Designing a minibinder for a RelE/ParE family toxin

How does a small protein hold on to a surface where long, flexible, positively charged side chains lie beside nonpolar ones? Charged groups are comfortable in water, so an interface has to repay whatever hydration it takes from them. That is the problem posed by our target, a RelE/ParE family toxin from a type II toxin-antitoxin system of Alphaproteobacteria. All the structures and binding effects here come from computation, not from measurement.

The target sequence is: MTRALKFRPAARRNVKRLAVFLGEAPESIADALIRKLENETDRLRRTPFIGRPLRDTPLREWITRYGRSAYVIRYTVSDKAVTIVRLWHGKENRPR

The starting binder, 64 residues long, is: MTNDEKIDLVEKIVKKAFKKAGIKDIPEEYDELEDDILILALKGEITPKTIEKQKKMVEKALKQ

This is the structural model for those sequences.
């Protein structure tokens, strides 16, 4: 059995704002992005420790890329759940 | 307190502070403020002092 996937209120607001943004994008791009994010959150449920720990907190971040954009999934892990705390659109790919 | 309980409490405090100001749907411009409050709460213990600080951080942001 895998952990449950939970979304906190802030994450739900982030998804709502993303949905509004995607309503202005070409449908094929919007569909691909939604599917990508669904796959990434489901992947975190199964392999929750792939995200990078955020400093001295219990938070982790998984960064995924789609096109020229980065999307950040911030979450916590417990024995029973992966809790998505934030999900947001990065402004641009960061050079490194 | 567990990390989930801390997160739940912080979100309730923040939501209540915005609701007191008449804001039910928190605008995107406050996303970083919410993150700052949450990160601070998760680094330590939740006390009456930290709760008051969280409320004041929201109140200060709304006066701008």
């Amino acid at each position: 059995m895998t952990r449950a996937l939970k979304f906190r209120p802030a994450a739900r607001r982030n998804v709502k704002r993303l949905a509004v943004f995607l309503g202005e994008a070409p449908e094929s791009i919007a569909d691909a992005l939604i599917r990508k994010l669904e796959n990434e959150t489901d992947r975190l449920r199964r392999t929750p420790f792939i995200g990078r720990p955020l400093r001295d907190t219990p938070l982790r971040e998984w960064i995924t890329r789609y096109g020229r954009s980065a999307y950040v999934i911030r979450y916590t892990v417990s024995d029973k759940a992966v809790t998505i705390v934030r999900l947001w659109h990065g402004k641009e790919n960061r050079p490194r | 307190m567990t990390n989930d309980e801390k997160i739940d409490l912080v979100e309730k405090i923040v939501k209540k502070a915005f609701k007191k100001a008449g804001i039910k749907d928190i605008p995107e411009e406050y996303d970083e403020l919410e993150d700052d409050i949450l990160i601070l709460a998760l680094k330590g213990e939740i006390t009456p002092k930290t709760i008051e600080k969280q409320k004041k951080m929201v109140e200060k942001a709304l006066k701008q």

At the outset, Asp8 and Glu11 in the binder's first helix meet target Arg8. In its second helix, Asp31, Glu34 and Asp35 form salt bridges with other target arginines, while Leu38 and Leu42 rest on nonpolar side chains. Each step makes a few swaps in the best design so far.

We begin with E11A/L42I. Of the starting design and this variant, the better predicted binder is the starting design. Binder Glu11 lies against target Arg8 and Pro9, and binder Leu42 against target Pro58 and Leu59. With one shortened and the other branched differently, no reliable bound arrangement emerges.

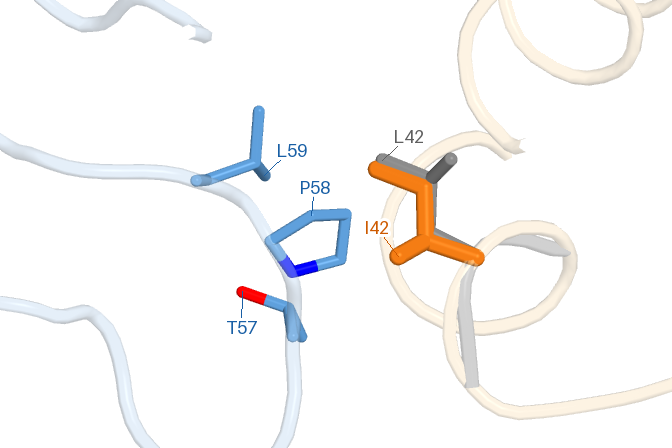
L42I is overlaid on the earlier pose, with the old side chain gray, the new one orange, and target Thr57, Pro58 and Leu59 blue. Throughout, dashed lines are the polar contacts of just the one model drawn; only those that persist from model to model count as bonds in the text.

Next comes E11W/E28D, and its predicted effect on binding is unfavorable. A bulky ring replaces the acid beside target Arg8, and the second-helix acid resting on target Arg17 gets shorter. The binder's placement becomes uncertain, so we cannot read new contacts.

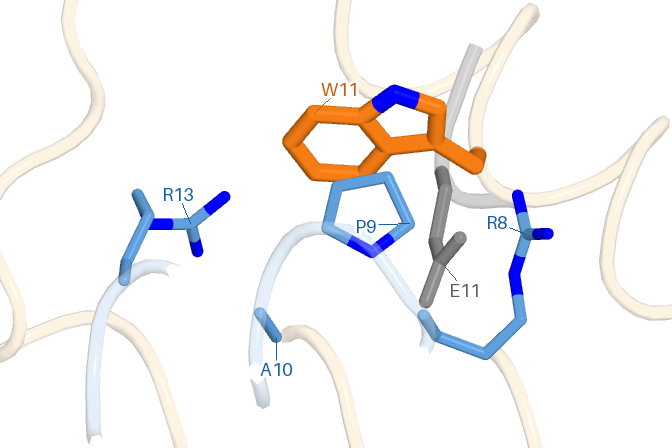
E11W is shown with target Arg8, Pro9, Ala10 and Arg13.

For D4E/E11M, the model suggests that affinity ends up far lower than before. Binder Asp4, in the first helix, only grazes target Thr76, Ser78 and Thr83. Methionine removes a charge near target Arg8, which may matter more, but there is no dependable complex to inspect.

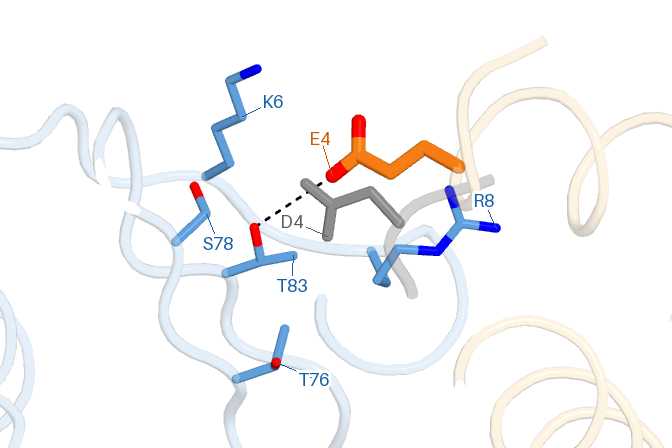
D4E appears near target Thr76, Ser78 and Thr83.

With E11K/I26T, the binder is predicted to grip the target far worse. Lysine could repel target Arg8, and threonine offers less nonpolar surface where the binder's loop residue Ile26 leans on target Arg13. Both are inferences, since the variant has no clear docking position.

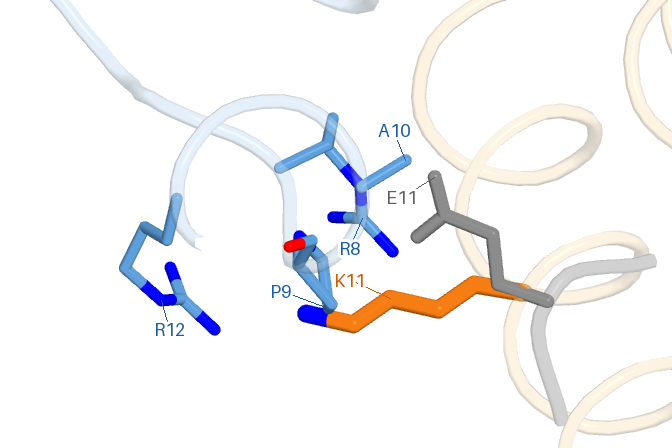
E11K is overlaid on the earlier pose beside target Arg8, Pro9 and Arg12.

With D4Q/E34Q in place, the binder is expected to underperform the starting design by a wide margin. Two acids become neutral amides, including the one paired with target Arg13. Lost attraction is a plausible cause, though the modelled complex is too uncertain to confirm it.

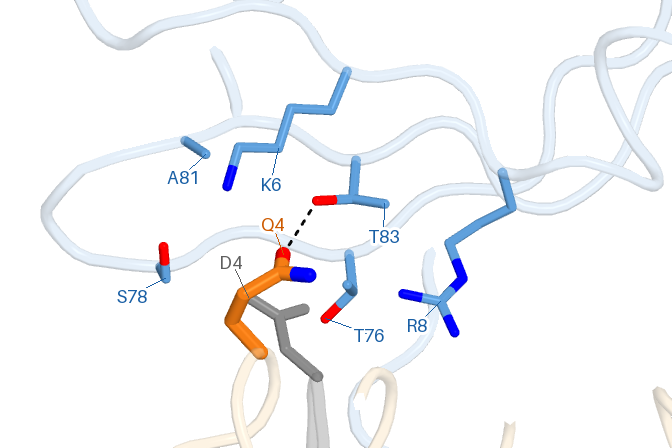
D4Q is shown among target Lys6, Thr76, Ser78 and Thr83.

Now take E11D/L40F, and think of it as a predicted upgrade to binding. Binder Asp11 still lies against target Arg8 and Pro9, and adds a salt bridge to that arginine, while binder Ile7 and Asp8 lose their contacts with it. Second-helix position 40 has no lasting target contact before or after. The shorter acid may place its charge better, although we cannot separate the swaps. Both carry forward.

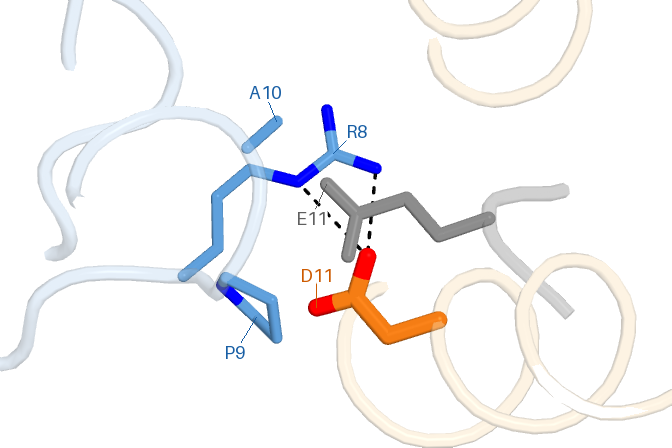
E11D is shown beside target Arg8, Pro9 and Ala10.

The next step is N3Y/D11W/D35Q. Between this variant and the best design so far, the prediction strongly prefers the latter. Binder Asn3, early in the first helix, by now only brushes target Pro58, but Asp11 pairs with target Arg8, and Asp35 with target Arg74 and Arg86. Removing both acids may be why no convincing complex forms.

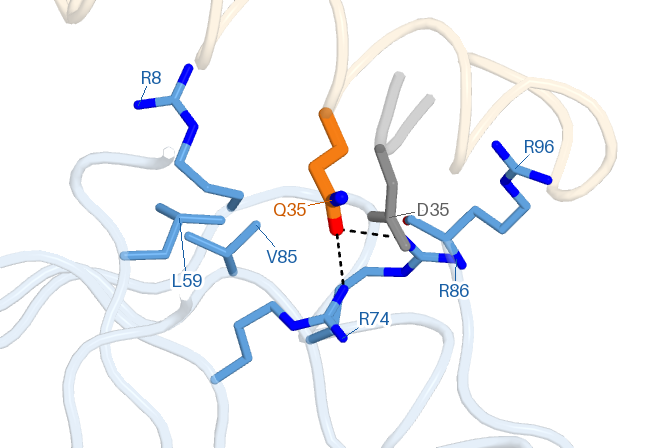
D35Q appears with target Leu59, Arg74, Arg86 and Arg96.

For D11H/K43A, the computed effect is strongly unfavorable. Binder Lys43, in the second helix, scarcely reaches target Asp56, whereas mostly neutral histidine is a poor substitute in the bridge to target Arg8. That makes position 11 the likelier culprit, but the bound geometry is unresolved.

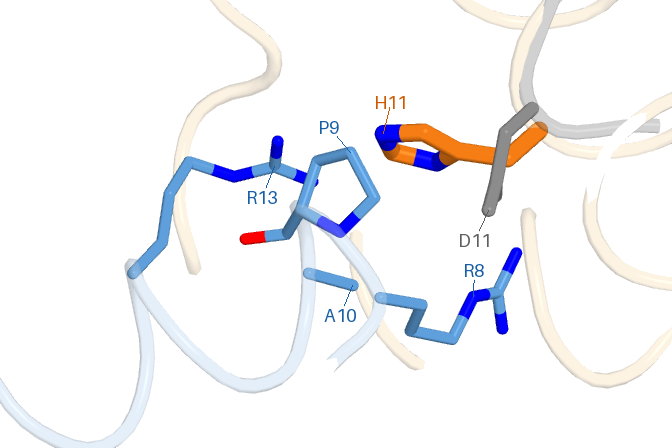
D11H is overlaid on the earlier pose near target Arg8, Pro9 and Ala10.

The model suggests that D35E/I37V leaves affinity higher than before. Binder Glu35 keeps the bridges to target Arg74 and Arg86, adds one to Arg96, and settles against Leu59 and Val85, presumably thanks to its extra methylene. Nearby binder position 37 makes no persistent target contact either way. Elsewhere, binder Asp4 gains a hydrogen bond to the backbone of target Lys80 and binder Asp31 pairs with target Arg13, while binder Asp11 and Leu42 give up some packing. We keep both swaps.

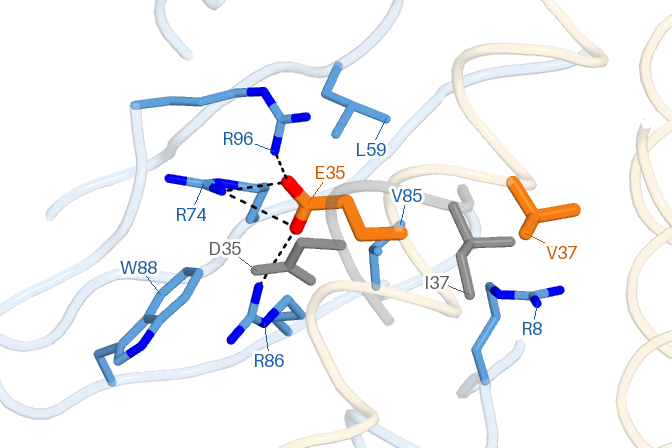
D35E/I37V is shown with target Leu59, Arg74, Val85, Arg86 and Arg96.

With E34Q/I39L, the modelled grip on the target is worse. In the second helix, leucine covers target Thr57, Pro58 and Leu59 as isoleucine does. Binder Gln34, however, only skims target Arg13, and the missing salt bridge may explain the decline. Hydrogen bonds to the target backbone at Asp56 and Lys80 also disappear.

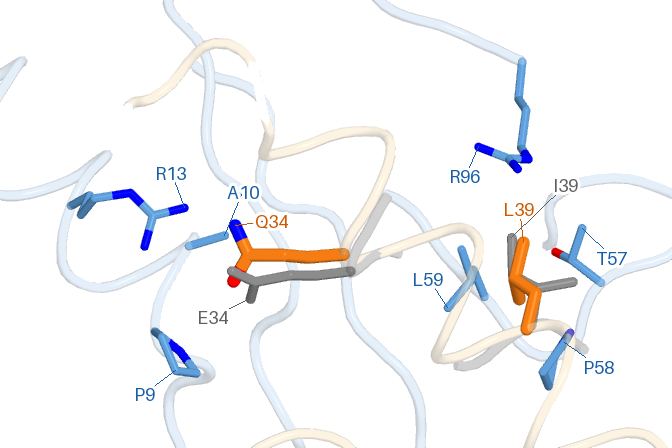
E34Q/I39L appears with target Arg13, Thr57, Pro58 and Leu59.

With E32D/I39V/K49E in place, the binder is predicted to outperform the best design so far. In the second helix, Glu32 rests on target Pro95, whereas Asp32 forms salt bridges with target Arg86 and Arg96. Binder Val39 keeps the same partners as isoleucine, Glu35 slips off target Val85, and third-helix position 49 has no settled contact in either form. The new bridges are a likely contributor, and the more negative overall charge may help too. All three swaps carry forward.

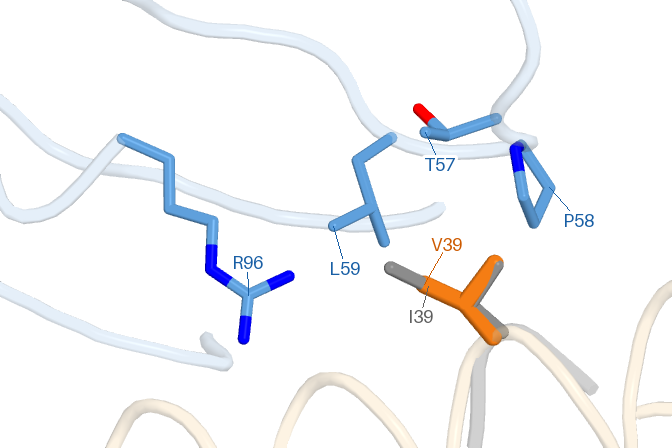
I39V is shown against target Thr57, Pro58 and Leu59.

Think of the next pair, E28D/D32N, as a predicted downgrade. Shortening binder Glu28 preserves its bridge to target Arg17 but loses its hydrogen bond to Asn14. Binder Asn32 hydrogen-bonds to target Arg86 and touches Pro95, but an amide cannot supply the former salt bridges.

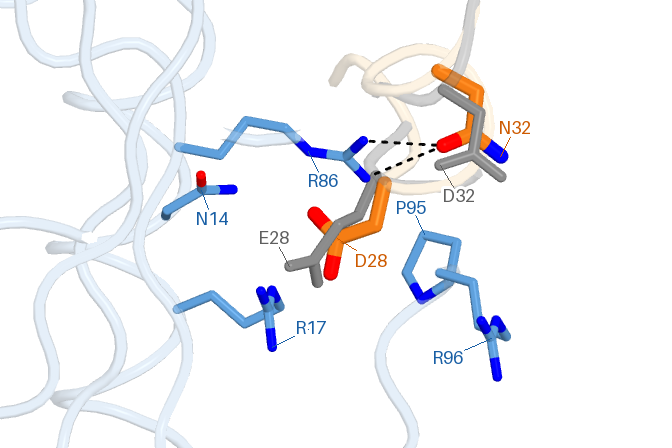
E28D/D32N appears with target Asn14, Arg17, Arg86, Pro95 and Arg96.

Then comes P27W/E28Q. Of the two designs, the better predicted binder by a long way is the best design so far. Neither proline nor tryptophan at this binder loop position steadily engages the target, though losing proline may loosen the loop. Binder Gln28 leaves target Asn14 and Arg17 for glancing contacts elsewhere, and binder Asp32 loses target Arg96.

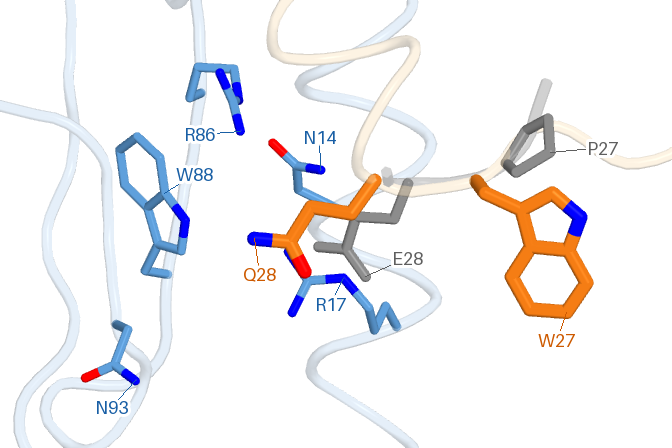
P27W/E28Q is shown with target Asn14, Arg17, Arg86, Trp88 and Asn93.

For I26V/L42Y, the predicted effect is very unfavorable. Binder Val26 still touches target Arg13, and Tyr42 still touches target Pro58, so the local contacts do not explain it. Farther away, binder Ile7 loses target Thr83 and binder Asp32 loses target Arg96, which pairs with binder Glu35 instead. Perhaps the whole binder shifts.

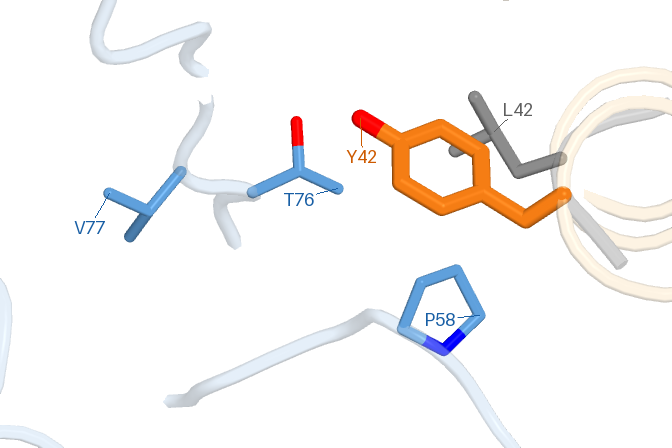
L42Y appears beside target Pro58, Thr76 and Val77.

The model suggests that D11M/D32E leaves affinity much lower than before. Binder Met11 lies against target Arg8 without a salt bridge, and Glu32 returns to target Pro95, abandoning Arg86 and Arg96. Binder Asp4 also trades its hydrogen bonds for a bridge to target Lys6. Either swap could be responsible.

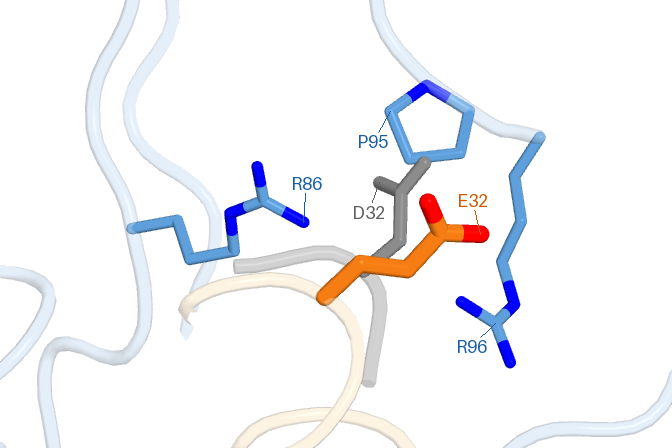
D32E is shown with target Arg86, Pro95 and Arg96.

With I7L/D11E/D36S in place, the binder is expected to underperform the best design so far. Binder position 7 moves from target Thr83 to Thr76 and gains a backbone hydrogen bond with Arg8, while binder Glu11 retains the bridge to that arginine. In the second helix, Ser36 lacks the bridge that Asp36 makes to target Arg96, and binder Asp32 lets go of that arginine too, which may be the main cost.

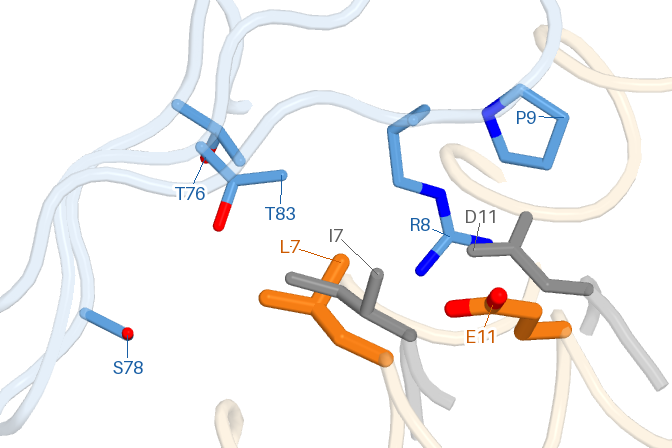
I7L/D11E appears with target Arg8, Pro9, Thr76 and Thr83.

The best design overall therefore carries E11D/E32D/D35E/I37V/I39V/L40F/K49E. It is predicted to bind far better than the start, with a confidently modelled interface.

Its sequence is: MTNDEKIDLVDKIVKKAFKKAGIKDIPEEYDDLEEDVLVFALKGEITPETIEKQKKMVEKALKQ

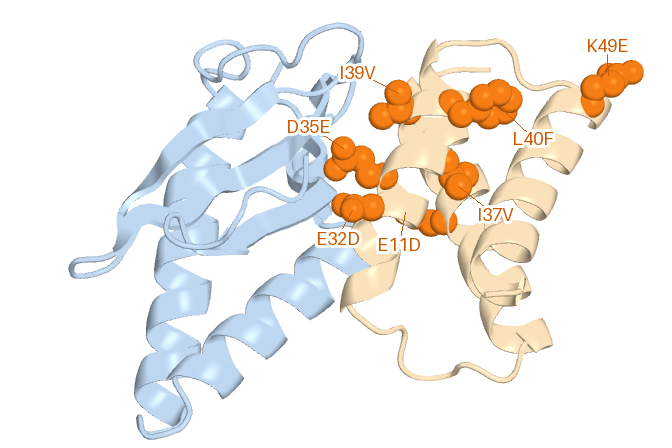
The whole final complex shows the target in pale blue, the binder in pale orange, and side chains that differ from the start as orange spheres.

So what does this target want? The predictions favor acids of the right length, mostly along the binder's second helix: Glu28 for target Asn14 and Arg17, Asp31 and Glu34 for target Arg13, Glu35 for target Arg74 and Arg86, Asp32 for target Arg86 and Arg96, and Asp36 for target Arg96. From the first helix, Asp11 pairs with target Arg8, and Asp4 hydrogen-bonds to target Ser78 and Lys80. Around these, the predictions favor modest aliphatic side chains at binder positions 7, 26, 38, 39 and 42, with the last two covering the target loop around Pro58.

They disfavor designs that neutralize or reverse the interface acids, or that put aromatic bulk at binder positions 11, 27 or 42. Because the swaps always come in groups, each individual preference remains an inference. Still, reach appears to matter alongside charge, with the short aspartate favored at binder positions 11 and 32 and the longer glutamate at 28 and 35.